Student: The target is a polymerase beta nucleotidyltransferase domain-containing protein from Myxococcia.

Target sequence: MDLEPARDRILREVSAVAVIYLFGSAARDDLHASSDVDLAFLADRPLDPVARFALQERIAGDLHRDVDLVDLRTASTVMRVQVIVGGQILFERDPAERALFEASALGAYARLNEARRDILEDVRRSGRVHG

Starting minibinder: DDDDDIDELIERMEEMILMLLLSDDEDQQAKAVRLNKMIEILEVLKAIKSGDEDGEKGKIIKRHIKRKLRRMRRRNHDEQFEEPYREIMKLIDQ

Tutor: All structures and changes in binding here come from computer predictions, not laboratory measurements.

Student: What happens when the binder swaps glutamate 15 to arginine, leucine 21 to alanine and arginine 67 to proline?

Tutor: Only Leu21 has steady contacts, resting against target Val78 and hydrogen bonding through its backbone to target Arg116. The design ranks about the same and is set aside. Ala21 just grazes Val78, suggesting that a large side chain is optional here.

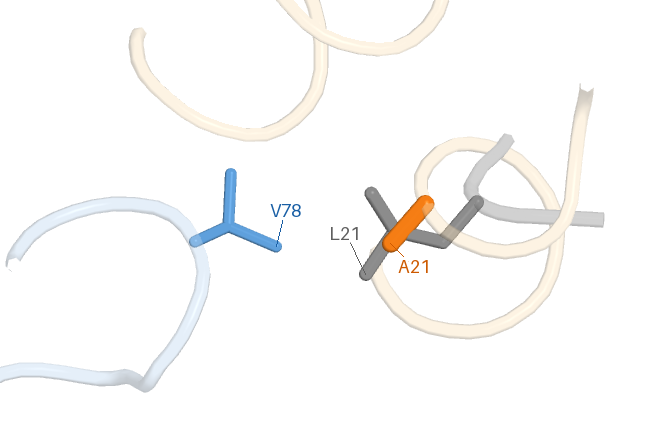
Leucine 21 to alanine near target Val78, with the old binder overlaid on the new pose, the old side chain gray, the new orange and target residues blue. The close-ups each come from a single predicted structure, whose polar contacts are dashed; the text follows the consensus of the predictions, so the two can differ.

Student: And leucine 21 to valine with valine 44 to alanine?

Tutor: Leu21 lies in helix 1, while Val44, in helix 2, nestles against target Pro49, Val50 and Phe53. Predicted affinity is far lower. Val21 reaches target Val78, Tyr109 and Leu112, but Ala44 keeps only Pro49. Uncovering that hydrophobic patch may be costly, though either swap could contribute.

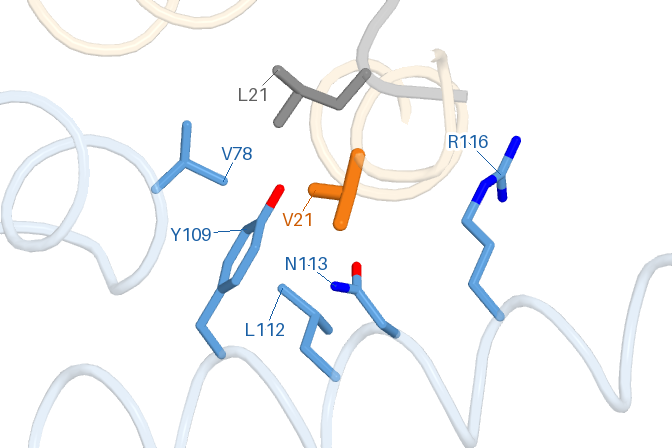
Leucine 21 to valine among target Val78, Tyr109, Leu112 and Arg116.

Student: What about asparagine 36 to serine and isoleucine 61 to alanine?

Tutor: Binder Asn36 hydrogen bonds to target Ser76 and touches Met79; Ile61, in helix 3, leans on target Phe53. This design ranks worse. Ser36 hardly reaches its partners and Ala61 loses the ring, so both may be too short.

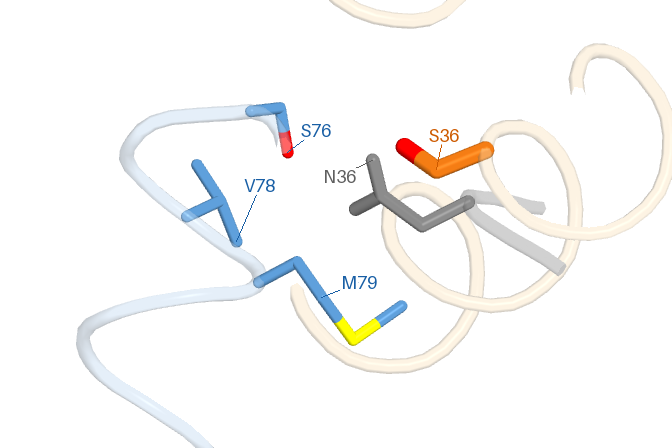
Asparagine 36 to serine beside target Ser76 and Met79.

Student: Suppose valine 44 to alanine comes with arginine 75 to lysine?

Tutor: Val44 covers the hydrophobic patch. Arg75 forms salt bridges with target Asp36 and Asp66 and a hydrogen bond to the target's Ser34 backbone. The result is inferior by the score. Lys75 preserves those interactions while Ala44 again loses Val50 and Phe53, making alanine the likelier cause.

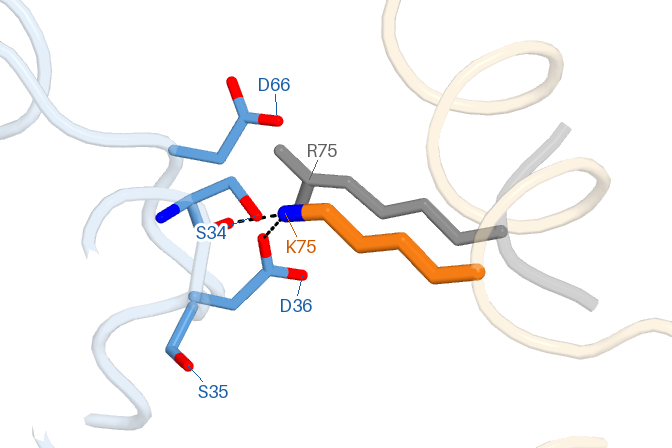
Arginine 75 to lysine near target Ser34, Asp36 and Asp66.

Student: How do isoleucine 48 to leucine and isoleucine 65 to lysine fare?

Tutor: Ile48 only brushes target Val50, whereas Ile65 sits against target Phe53. The design ranks far worse. Leu48 changes little, but Lys65 leaves the ring, faintly touching target Gln56, and the binder shifts. A charge probably suits this nonpolar spot poorly.

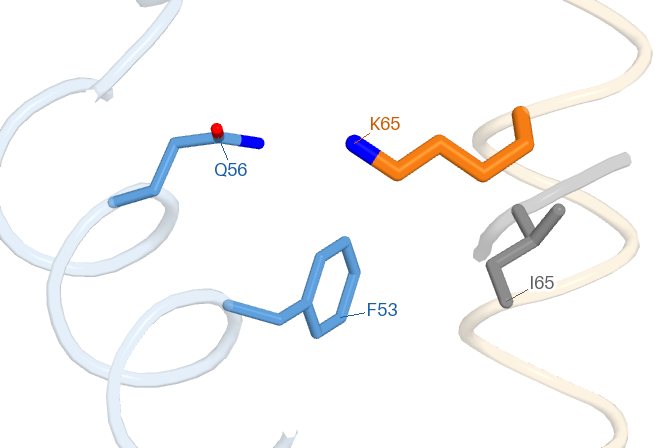
Isoleucine 65 to lysine near target Phe53 and Gln56.

Student: What of leucine 22 to isoleucine, lysine 68 to tryptophan and arginine 71 to tyrosine?

Tutor: Leu22 touches target Arg116 and Leu120. Lys68 pairs with target Asp68 and hydrogen bonds to the Val67 backbone, while Arg71 pairs with target Asp66. Predicted affinity is much lower, and the binder cannot be placed reliably. Replacing positive charges with aromatic rings beside an acidic surface is a plausible cause.

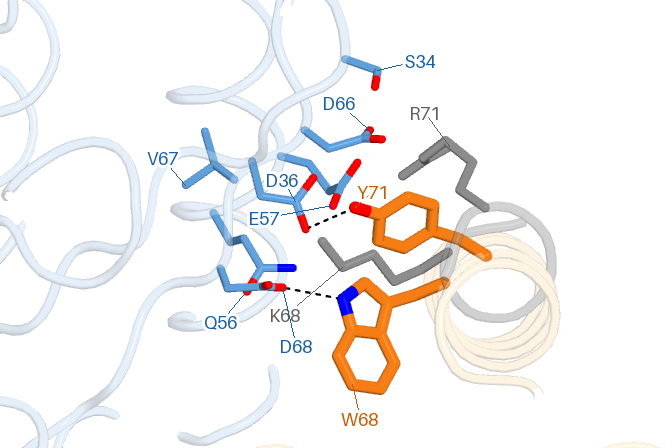
Lysine 68 to tryptophan and arginine 71 to tyrosine near target Asp66, Val67 and Asp68.

Student: And glutamate 40 to glutamine with lysine 68 to arginine?

Tutor: Glu40 skims target Arg52, Leu69 and Val70; Lys68 holds target Asp68 and Val67. The ranking is essentially unchanged, so neither swap stays. Gln40 settles against Arg52. Arg68 keeps lysine's partners and adds target Asp36 and Asp66, suggesting that either positive side chain serves.

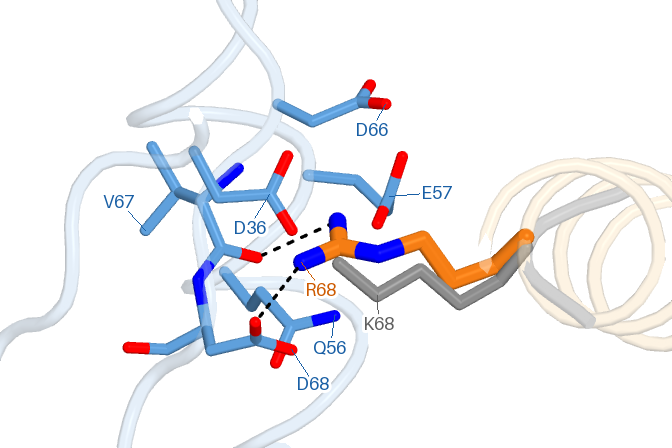
Lysine 68 to arginine among target Asp36, Asp66, Val67 and Asp68.

Student: What if we take isoleucine 17 to methionine, isoleucine 61 to phenylalanine and lysine 68 to aspartate?

Tutor: Ile17 has no lasting target contact, Ile61 meets target Phe53, and Lys68 bridges to target Asp68. This is far inferior by the score, with no dependable binding arrangement. The new aspartate may repel the target's aspartates, although the bulkier Phe61 could also interfere.

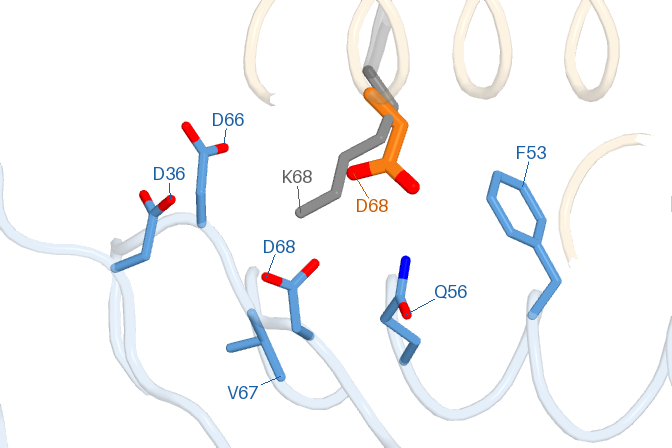
Lysine 68 to aspartate near target Asp36, Asp66 and Asp68.

Student: How about isoleucine 17 to valine, leucine 22 to isoleucine and histidine 64 to arginine?

Tutor: Ile17 lacks a steady partner, Leu22 contacts target Arg116 and Leu120, and His64 flanks target Phe53. Predicted affinity holds level, and we keep the starting design. Ile22 loosens its contacts, while Arg64 still lies against the ring, perhaps using its hydrocarbon stem. Ile22 alone therefore seems unlikely to explain the earlier drop.

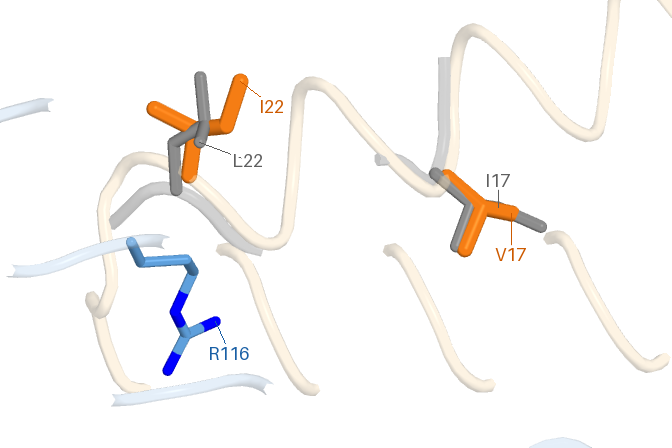
Leucine 22 to isoleucine and isoleucine 17 to valine with target Arg116, the old binder overlaid on the new pose.

Student: Next, lysine 68 to phenylalanine and arginine 75 to glutamate?

Tutor: Lys68 pairs with target Asp68, and Arg75 with target Asp36 and Asp66. The design ranks much worse, and its placement is uncertain. Removing one positive charge and reversing another probably spoils the electrostatic match.

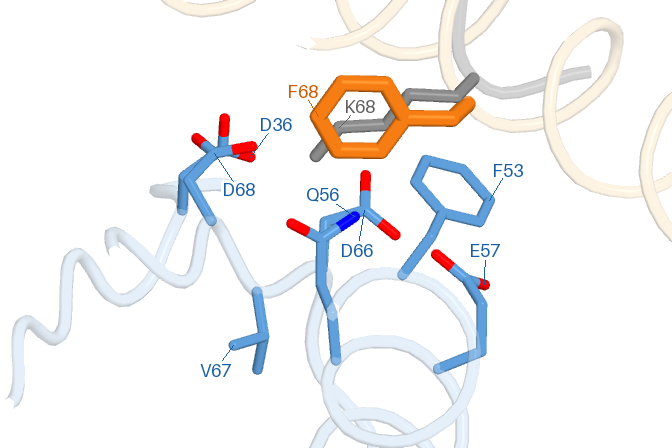
Lysine 68 to phenylalanine near target Asp66, Val67 and Asp68.

Student: What comes of glutamate 15 to asparagine, leucine 18 to alanine and arginine 75 to glutamine?

Tutor: Glu15 has no regular contact, Leu18 grazes target Arg116, and Arg75 engages target Ser34, Asp36 and Asp66. The design is comparable by the score and is not kept. Ala18 loses touch and Gln75 forms no salt bridges, so the charge at 75 looks dispensable while Lys68 and Arg71 remain.

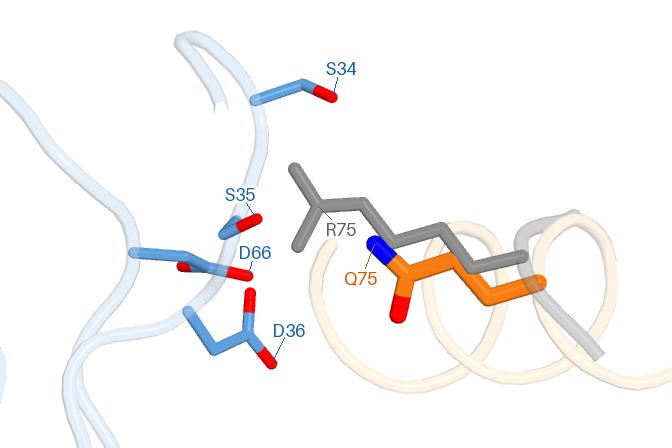
Arginine 75 to glutamine near target Ser34, Asp36 and Asp66.

Student: And glutamine 29 to isoleucine with isoleucine 65 to leucine?

Tutor: Gln29 lightly touches target Gln82, and Ile65 rests on target Phe53. This ranks better and becomes the best design so far, carrying both swaps forward. The new residues keep the same partners, while Val44 loses target Val50, so contacts don't explain the gain. Leucine's greater preference for helices might help.

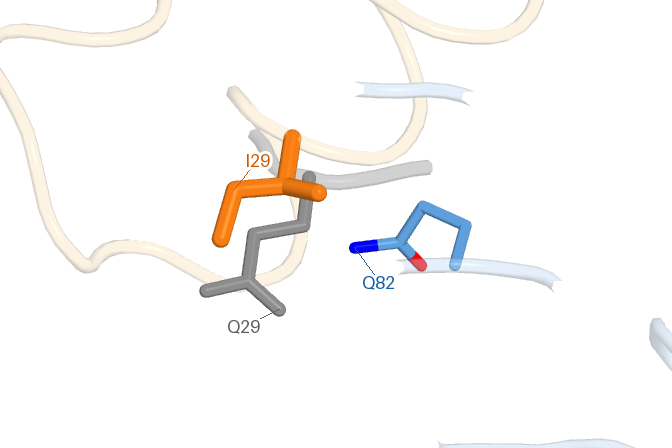
Glutamine 29 to isoleucine beside target Gln82.

Student: From there, what about leucine 22 to arginine, valine 44 to alanine and arginine 75 to lysine?

Tutor: Leu22 now touches target Arg116, Val44 meets target Pro49 and Phe53, and Arg75 pairs with target Asp36 and Asp66. Predicted affinity is far lower. Arg22 extends to target Leu120 and Val123, but Ala44 detaches, Lys75 scarcely reaches Asp36, and the binder shifts. Losing valine's support may let it slide.

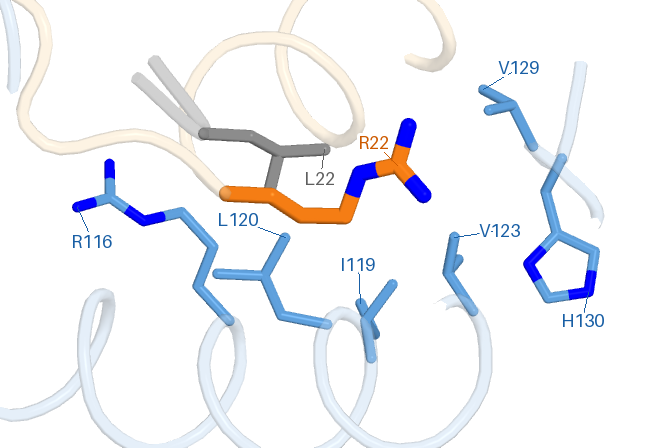
Leucine 22 to arginine near target Arg116, Leu120 and Val123.

Student: And just valine 44 to alanine with arginine 75 to lysine?

Tutor: They start with those same hydrophobic and acidic partners. Again the design ranks far below the best design so far. The binder moves, Ala44 loses contact, and Lys68 loses its hydrogen bond to target Val67, though Lys75 pairs with target Asp36. The drop evidently doesn't require Arg22.

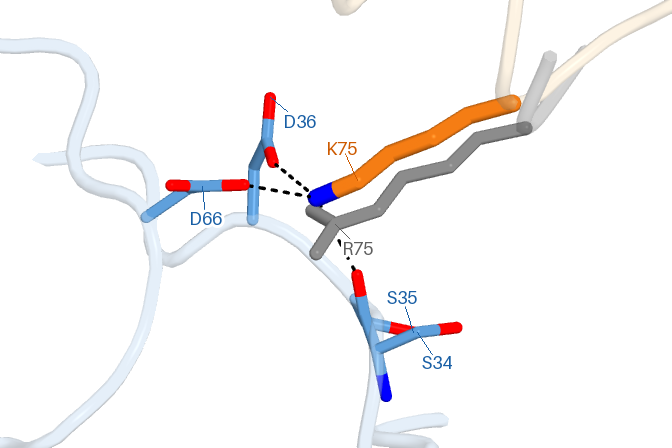
Arginine 75 to lysine beside target Asp36 and Asp66.

Student: What about leucine 22 to arginine, glutamate 40 to alanine and histidine 77 to proline?

Tutor: Leu22 contacts target Arg116, Glu40 skims the surface around target Arg52, and His77 sits in a loop without a steady partner. Predicted affinity is much the same, so nothing carries forward. Arg22 and Ala40 make only glancing contacts, suggesting that these positions are forgiving.

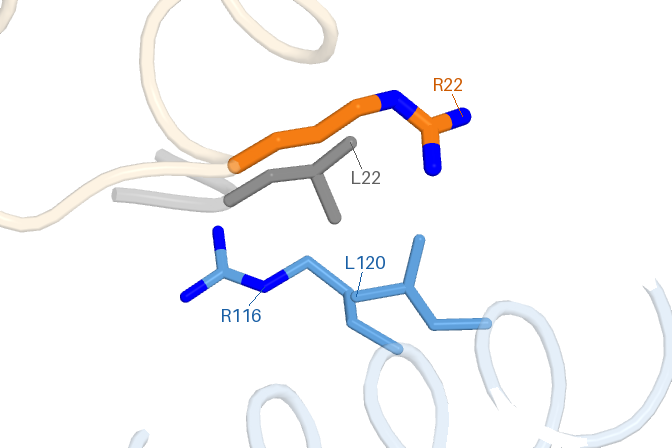
Leucine 22 to arginine beside target Arg116 and Leu120.

Student: How does isoleucine 61 to valine do with arginine 75 to lysine?

Tutor: Ile61 leans on target Phe53, and Arg75 bridges to target Asp36 and Asp66. The design ranks level and is not adopted. Val61 still reaches the ring and Lys75 keeps the salt bridges. Lysine's tolerance here points to Ala44 as the trouble in the earlier pairings.

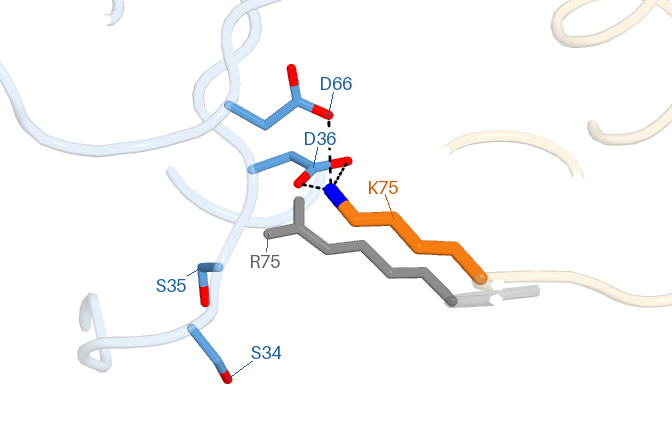
Arginine 75 to lysine with target Ser34, Asp36 and Asp66.

Student: And glutamate 43 to aspartate with arginine 75 to lysine?

Tutor: Glu43 brushes target Pro49, while Arg75 holds the same aspartates. Neither superior nor inferior by the score, this leaves the best design so far in place. Asp43 stays peripheral, and Lys75 keeps the bridges and hydrogen bonds to target Ser34. Both swaps preserve charge, which may explain the tie.

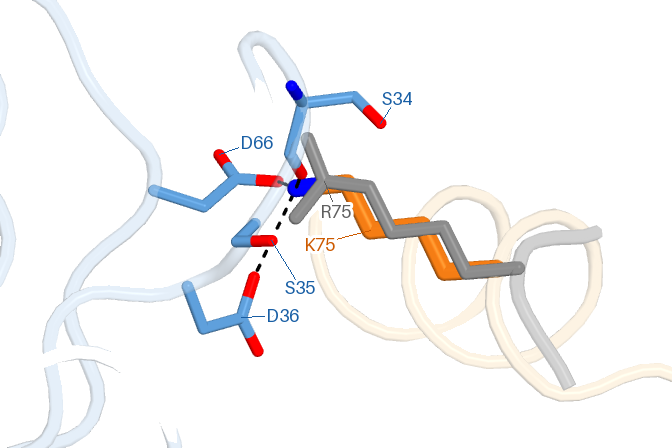
Arginine 75 to lysine alongside target Ser34, Asp36 and Asp66.

Student: What happens with lysine 37 to methionine and isoleucine 61 to alanine?

Tutor: Lys37 forms salt bridges with target Asp38 and Asp68, and Ile61 touches target Phe53. The design is greatly inferior by the score, with no trustworthy placement. Methionine cannot pair with aspartates and alanine offers the ring little surface, so either loss may matter.

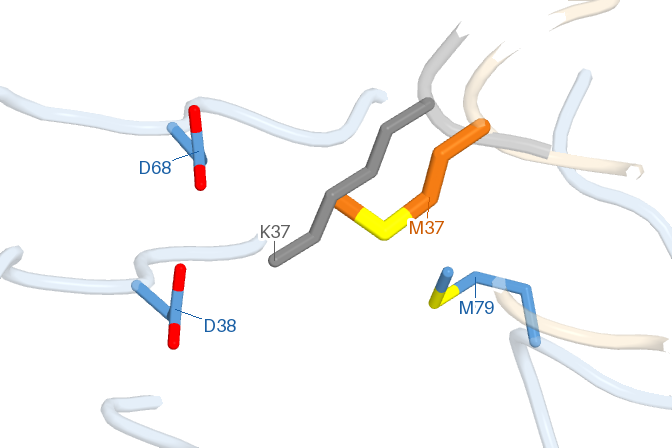
Lysine 37 to methionine near target Asp38, Asp68 and Met79.

Student: And asparagine 36 to aspartate, glutamate 43 to asparagine and glycine 55 to glutamate?

Tutor: Asn36 hydrogen bonds to target Ser76 and touches Met79, Glu43 grazes target Pro49, and Gly55 has no steady contact. Predicted affinity is higher, and all three swaps are kept. Binder Asp36 retains Ser76 but loses Met79, Asn43 stays marginal, and Glu55 finds no partner. A charged hydrogen bond acceptor could help, as could replacing flexible glycine in helix 3, but neither effect is isolated.

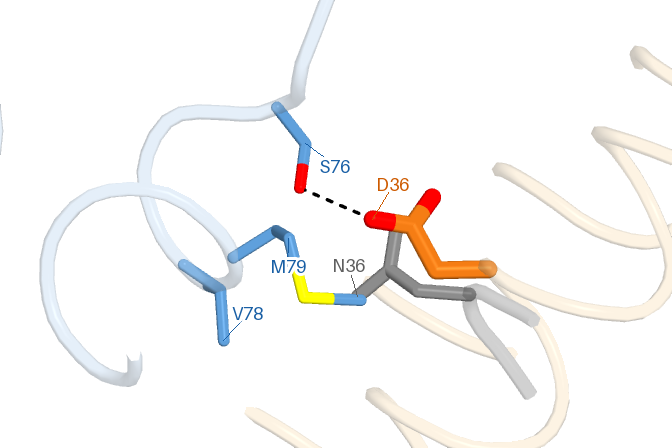
Asparagine 36 to aspartate beside target Ser76 and Met79.

Student: Which design is best overall?

Tutor: That one, combining Ile29, Asp36, Asn43, Glu55 and Leu65. It ranks far better than the start, with a confidently predicted interface.

Final sequence: DDDDDIDELIERMEEMILMLLLSDDEDQIAKAVRLDKMIEILNVLKAIKSGDEDEEKGKIIKRHLKRKLRRMRRRNHDEQFEEPYREIMKLIDQ

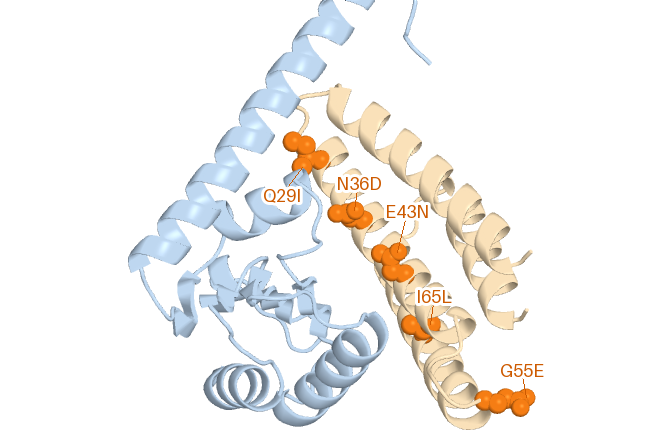
The final complex, with the target pale blue, the binder pale orange and side chains that differ from the start as orange spheres.

Student: So what does this target want from a binder?

Tutor: The predictions favor hydrophobic cover for target Pro49, Val50 and Phe53: valine at binder position 44, isoleucine or valine at 61, and leucine at 65, with histidine or arginine alongside at 64. They also favor positive charges facing the target's aspartates: lysine at 37, lysine or arginine at 68, and arginine at 71. At binder position 36, aspartate or asparagine supplies the hydrogen bond to target Ser76. Positions 22, 40 and 75 look more forgiving.

Avoid alanine at 44 or 61, lysine at 65, and losing the positive charge at 37 or 68. Because the swaps come in groups, these preferences are inferences, best supported at 44 and 68.